Mutations in a nanobody against a Streptomyces SH3 domain-containing protein

The target is an SH3 domain-containing protein from Streptomyces, or possibly one domain of it.

Target sequence: MTKSGTHLKSGPYSACADLTTTVPVGTHLYYHCYVVNDYGNTWTHVRIDGTSIEGWTSDDNLDDNGATSRC

Starting nanobody, numbered sequentially along the chain: QVQLQESGGGLVQPGGSLRLSCAASGFTDSSYSMYWVRQAPEKGLEWVSTINLDGGGKYYKDSVKGRFTVSRDNAKNTLYLQMNSLKPEDAAQYYCATFDIPDTVIFYRGQGTQVTVSS

All structures and binding effects described here are computed predictions, and none has been measured.

Round 1 introduces I to T at position 106, which has no appreciable effect on predicted binding. This binder residue lies in CDR3 and makes no lasting contact with the target in either form, which may explain why a polar side chain serves as well as a hydrophobic one. The starting design remains the incumbent, the best design so far.

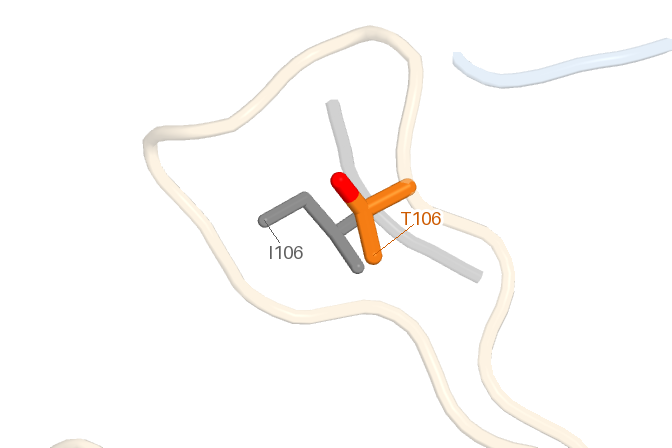
I to T at position 106, with the old side chain gray and the new one orange; target residues, blue in close-ups, are too distant to appear here. These views use one predicted model apiece and draw its polar contacts as dashes; a bond that most other predictions lack is treated as absent in the text.

Round 2 combines S to Y at position 33, G to N at position 57 and I to T at position 106, and predicted affinity rises. In CDR1, S33 makes a backbone hydrogen bond to target E54, whereas Y33 rests against target L19 and E54. Binder Y35 also gains a hydrogen bond to E54. Positions 57, in CDR2, and 106 form no steady contacts before or after. The ring's broader surface is a plausible cause, although Y33 is not tested alone. All three mutations enter the new incumbent.

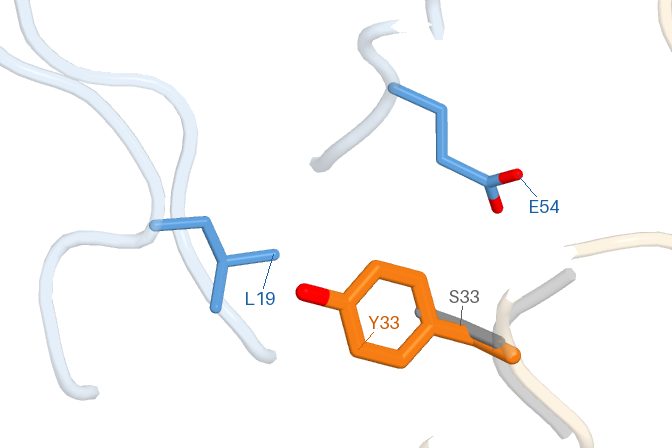
S to Y at position 33, with target L19 and E54.

In round 3, the complex bearing T to H at position 50 is predicted to be far looser than the incumbent's. T50, in CDR2, hydrogen-bonds to the backbone of S10 in a target loop. The variant cannot be placed reliably on the target, so its contacts are unknown, but an imidazole may be too bulky for a site that suits a small hydroxyl-bearing residue. T50 stays.

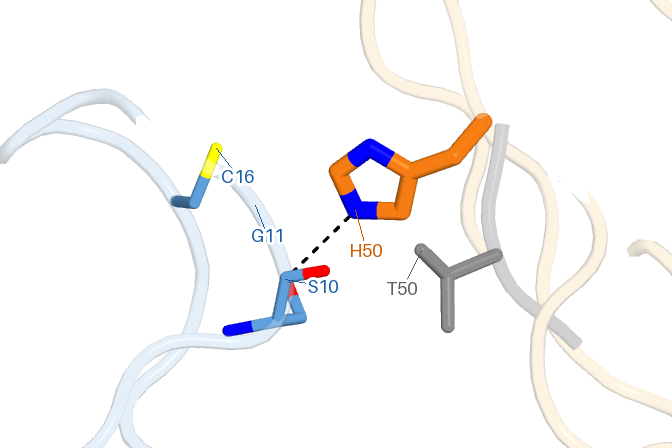
T to H at position 50, with target S10, G11 and C16.

Round 4 brings S to R at position 31, Y to L at position 59 and I to E at position 101, under which computed affinity drops sharply. In the incumbent, S31 of CDR1 has no steady partner, Y59 of CDR2 covers target S10, A17 and L19, and I101 of CDR3 lies against target R47, S52 and E54. No dependable model of the variant complex emerges. Losing the ring or placing a negative charge near target E54 could each be costly, but the effects cannot be separated. None of the three is kept.

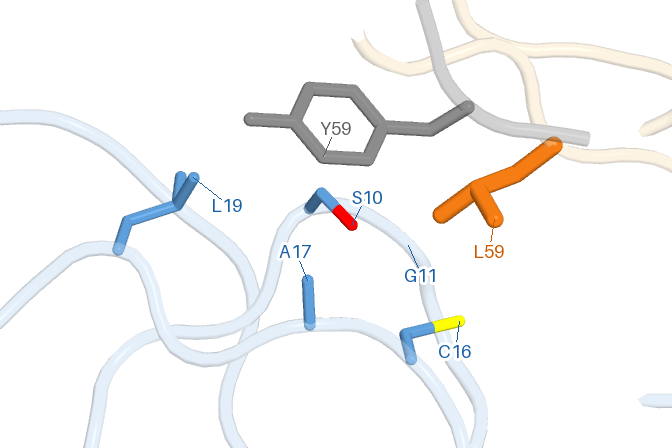
Y to L at position 59, with target S10, G11, C16, A17 and L19.

When introduced in round 5, F to L at position 99 severely impairs predicted binding. F99, in CDR3, sits against H32, C33 and H45 on the target's strands. The variant's position on the target is uncertain, but leucine probably lacks the broad, flat face needed to span these residues. The incumbent keeps F99.

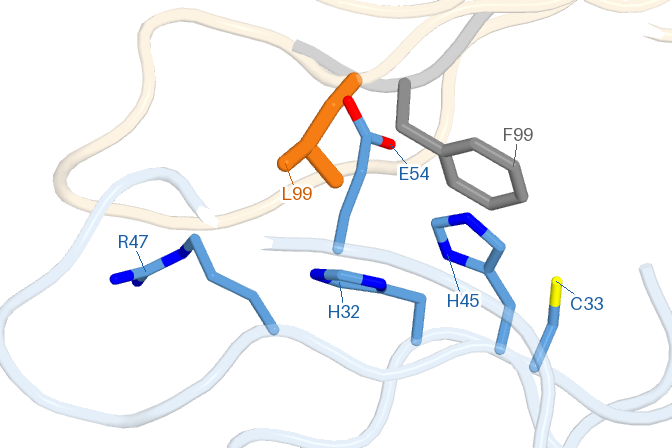
F to L at position 99, with target H32, C33, H45, R47 and E54.

Round 6 tests Y to V at position 35, and the affinity prediction is steeply down. Y35, in CDR1, hydrogen-bonds to target H45 and E54 and leans on target W56. No trustworthy binding geometry is found with valine, which has neither the hydroxyl nor the reach that these contacts appear to require. The mutation is dropped.

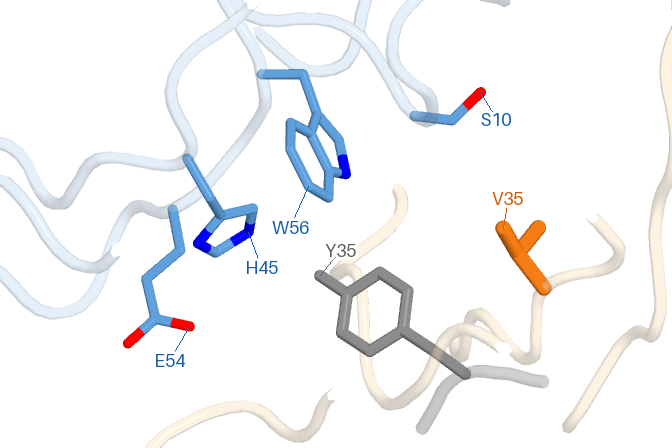
Y to V at position 35, with target S10, H45, E54 and W56.

In round 7, the binder bearing T to G at position 106 is expected to form a tighter complex than the incumbent. T106 has no steady contact and G106 only grazes target H32, but the rest of CDR3 changes partners. Binder D100 gains a salt bridge with target R47, while binder I101 gives up its contacts with target R47, S52 and E54. Glycine allows backbone angles that other residues disfavor, and may let the loop settle with the two charges paired. G106 is carried forward.

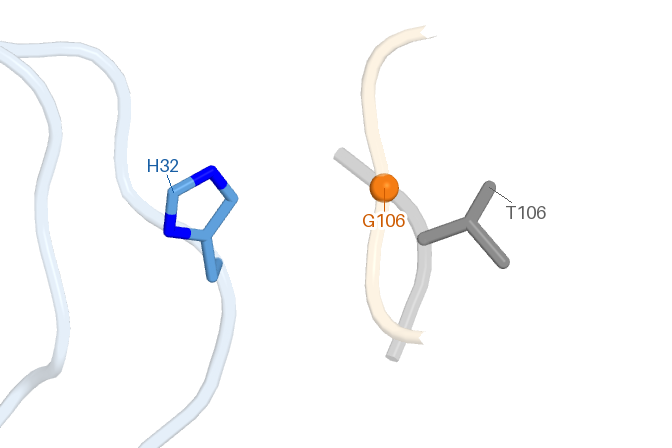
T to G at position 106, with target H32.

Under F to I at position 107, in round 8, modelled affinity falls a long way. F107, in CDR3, lies against target C33 and C71, and sulfur-containing side chains generally pair well with aromatic rings. The isoleucine variant has no reliable placement, so it is only an inference that its shorter, branched side chain fails to cover both cysteines. F107 is retained.

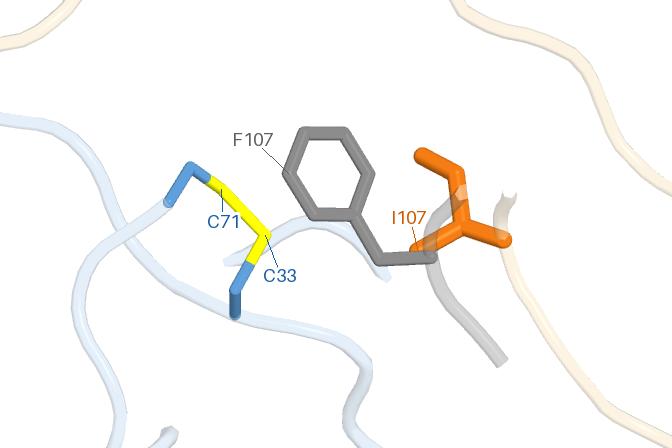
F to I at position 107, overlaid on the earlier design's pose, with target C33 and C71.

Round 9 introduces F to W at position 99, which impairs predicted binding. Tryptophan touches the same target residues as phenylalanine does in the incumbent, namely H32, C33, H45 and W56, but binder F107 loses its contact with target C33. The larger ring seems to fit at its neighbor's expense. Together with the leucine result, this suggests that the site needs an aromatic ring of limited size. The incumbent stands.

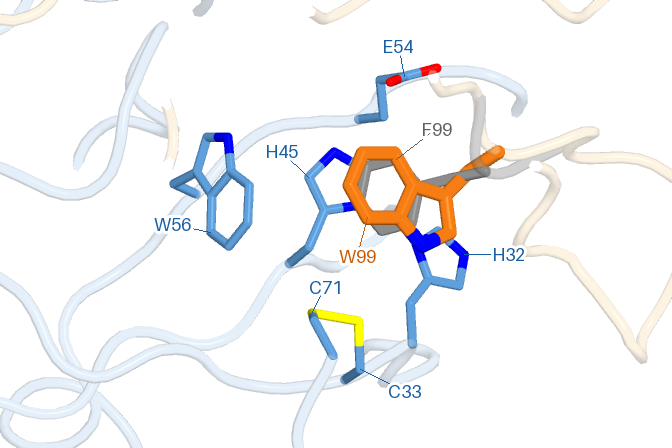
F to W at position 99, with target H32, C33, H45, E54, W56 and C71.

Round 10 joins Y to H at position 33, Y to G at position 35 and Y to W at position 59, and predicted affinity is much lower. In the incumbent, Y33 meets target L19 and E54, Y35 hydrogen-bonds to target H45 and E54, and Y59 covers target S10, A17 and L19. The variant's contacts cannot be assigned with confidence. Removing the Y35 side chain could be enough, given round 6, but the other mutations may contribute. All three are discarded.

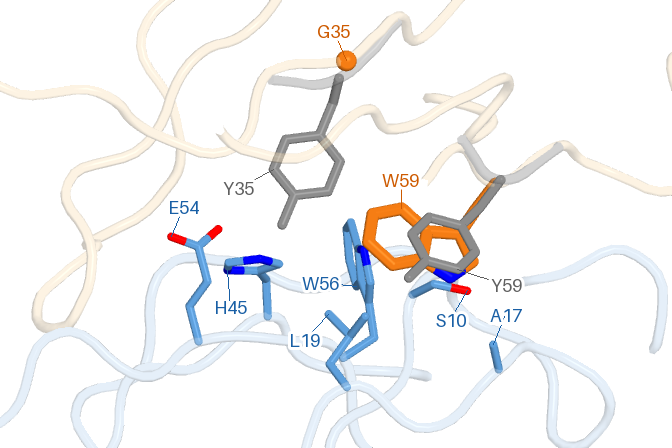
Y to W at position 59 and Y to G at position 35, overlaid on the earlier design's pose, with target S10, A17, L19, H45, E54 and W56.

In round 11, the complex with T to I at position 50 is predicted to be much looser than the incumbent's. Isoleucine shares threonine's branching but is larger and has no hydroxyl to offer the backbone of target S10. As with histidine, no convincing bound arrangement results. Both outcomes point to a need for a small hydrogen-bonding side chain, and T50 remains.

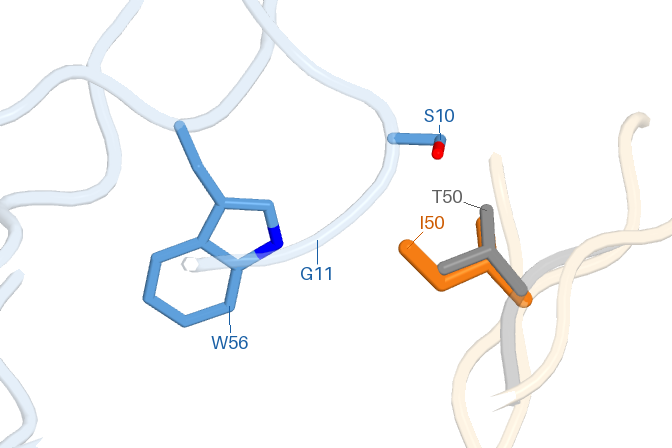
T to I at position 50, overlaid on the earlier design's pose, with target S10, G11 and W56.

Under D to W at position 100, in round 12, computed affinity goes down sharply. Binder D100 hydrogen-bonds to target H32 and forms a salt bridge with target R47, though it sits near the like charge of target E54. Tryptophan instead lies against target R47 and S52, and binder V105 gains contact with target H32. The added packing and relief of repulsion apparently cannot repay the lost polar bonds. D100 is kept.

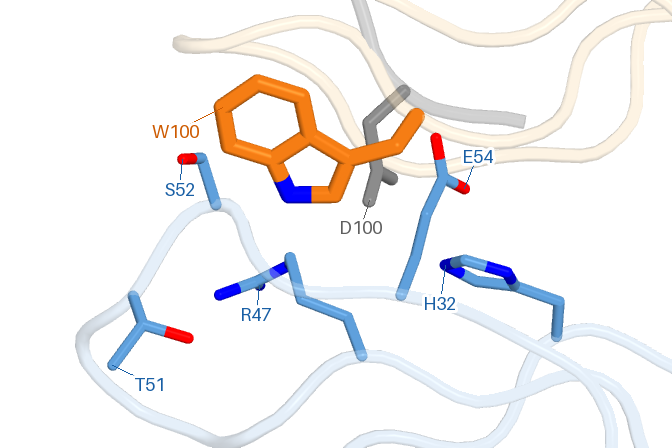
D to W at position 100, with target H32, R47, T51, S52 and E54.

When introduced in round 13, D to I at position 29 greatly improves predicted binding. Neither residue at this CDR1 position holds a contact with the target, so the contacts do not explain the gain. An indirect effect of removing the charge or altering the loop's shape is possible. The I29 variant becomes the incumbent.

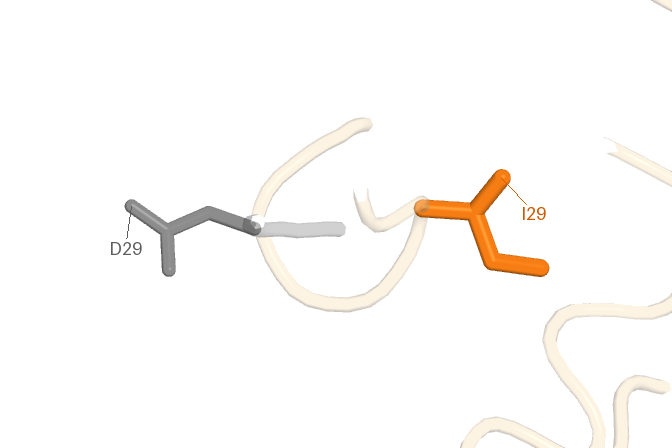
D to I at position 29, with the old binder overlaid on the new pose and no target residue near enough to draw.

Round 14 tests D to Y at position 100, and the affinity prediction is down. Binder D100 nestles against target H32 and R47, with a hydrogen bond to the first and a salt bridge to the second. Tyrosine sustains no target contact, and binder V105 loses its hold on target Y30. As in round 12, a neutral ring seems a poor substitute for the carboxylate. The incumbent is unchanged.

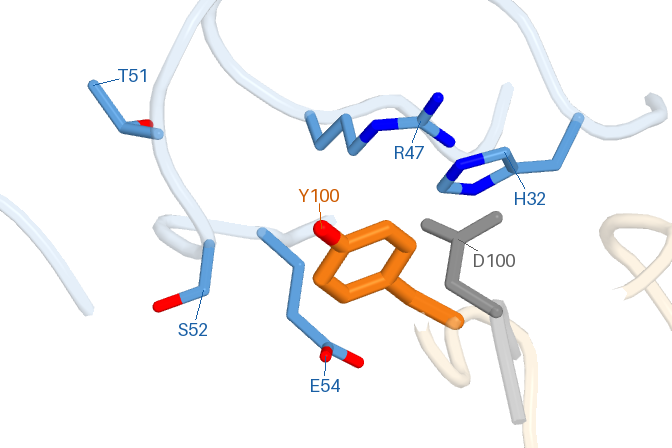
D to Y at position 100, with target H32, R47, T51, S52 and E54.

In round 15, the binder bearing Y to S at position 35 is expected to form a far looser complex. Serine makes no steady contact, so the hydrogen bonds to target H45 and E54 and the packing against H45 disappear. Binder T50 also loses its bond to the backbone of target S10. A hydroxyl alone appears insufficient without the ring that carries it out to its partners. Y35 stays.

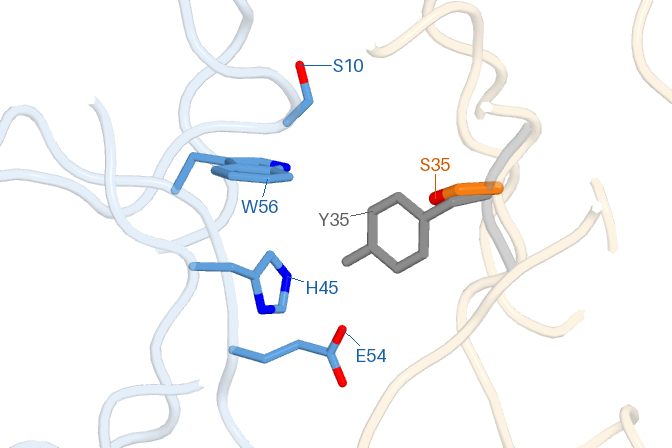
Y to S at position 35, with target S10, H45, E54 and W56.

Round 16 brings Y to F at position 33, Y to F at position 59 and F to P at position 107, under which modelled affinity falls steeply. Both new phenylalanines keep the target partners of the tyrosines they replace. P107 touches target H32 and C33, whereas F107 spans C33 and C71. Proline is the likeliest cause, since it removes an aromatic ring and constrains the backbone, but the two lost hydroxyls cannot be ruled out. The set is rejected.

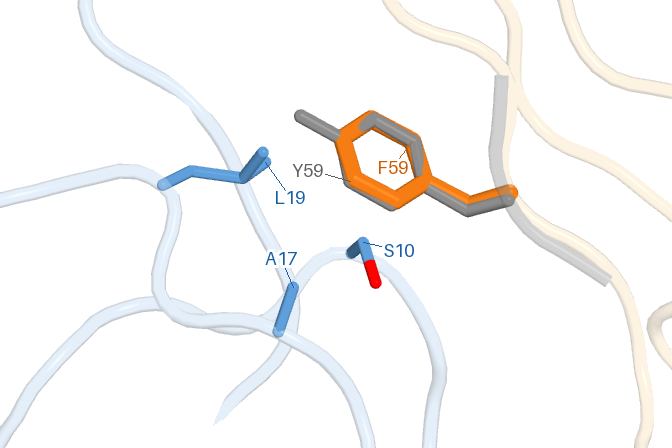
Y to F at position 59, with target S10, A17 and L19.

Round 17 introduces I to F at position 29, D to S at position 100 and G to T at position 106, which together impair predicted binding. Position 29 still has no steady partner. S100 hydrogen-bonds to target E54 in place of aspartate's bonds to H32 and R47. T106 meets target Y30 and H32 and bonds to the H32 backbone. Binder F99 gains contact with target W56, while binder V105 loses target Y30. The lost salt bridge may outweigh the new contacts, though no mutation is isolated. The incumbent holds.

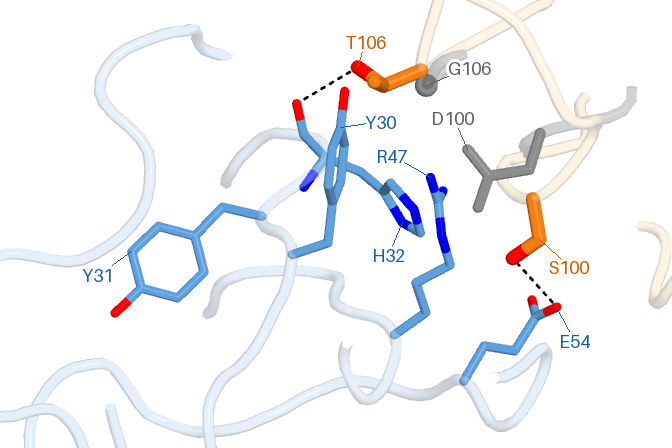
D to S at position 100 and G to T at position 106, with target Y30, Y31, H32, R47 and E54.

The best design overall is the incumbent from round 13, which has a confidently modelled interface and is predicted to bind far better than the start. It carries D to I at position 29, S to Y at position 33, G to N at position 57 and I to G at position 106.

Final sequence: QVQLQESGGGLVQPGGSLRLSCAASGFTISSYYMYWVRQAPEKGLEWVSTINLDGGNKYYKDSVKGRFTVSRDNAKNTLYLQMNSLKPEDAAQYYCATFDIPDTVGFYRGQGTQVTVSS

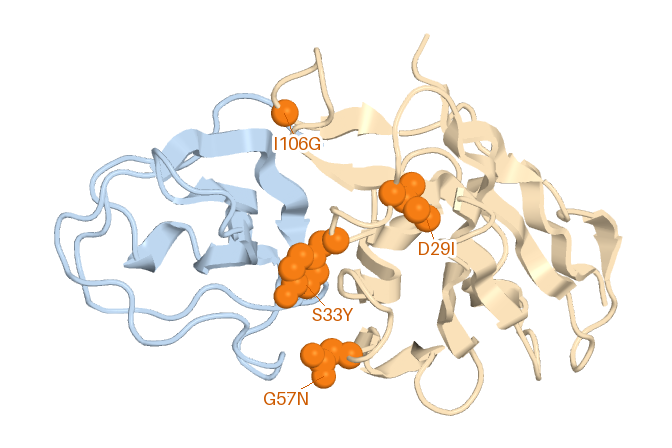
The whole final complex, with the target pale blue, the binder pale orange and the side chains that differ from the start as orange spheres.

Against this target, the predictions favor well-fitted aromatic rings alongside precisely placed polar groups. On the target's strands, they call for tyrosine at binder position 35 to reach H45 and E54, phenylalanine at 99 against H32, C33 and H45, and aspartate at 100 to pair with R47 and H32. They also favor phenylalanine at 107 across target C33 and C71, and threonine at 50 for the backbone of target S10. Tyrosines at 33 and 59 flank target L19, though the evidence for them comes only from combined mutations. In the binder's framework, W47 covers the target loop around P12 and K61 pairs with target D38, but neither is tested.

The predictions also favor glycine at 106 and isoleucine at 29, probably for indirect reasons. They argue against shortening Y35, enlarging T50, exchanging F99 or F107 for an aliphatic residue, placing tryptophan at 99, or trading the charge of D100 for aromatic bulk.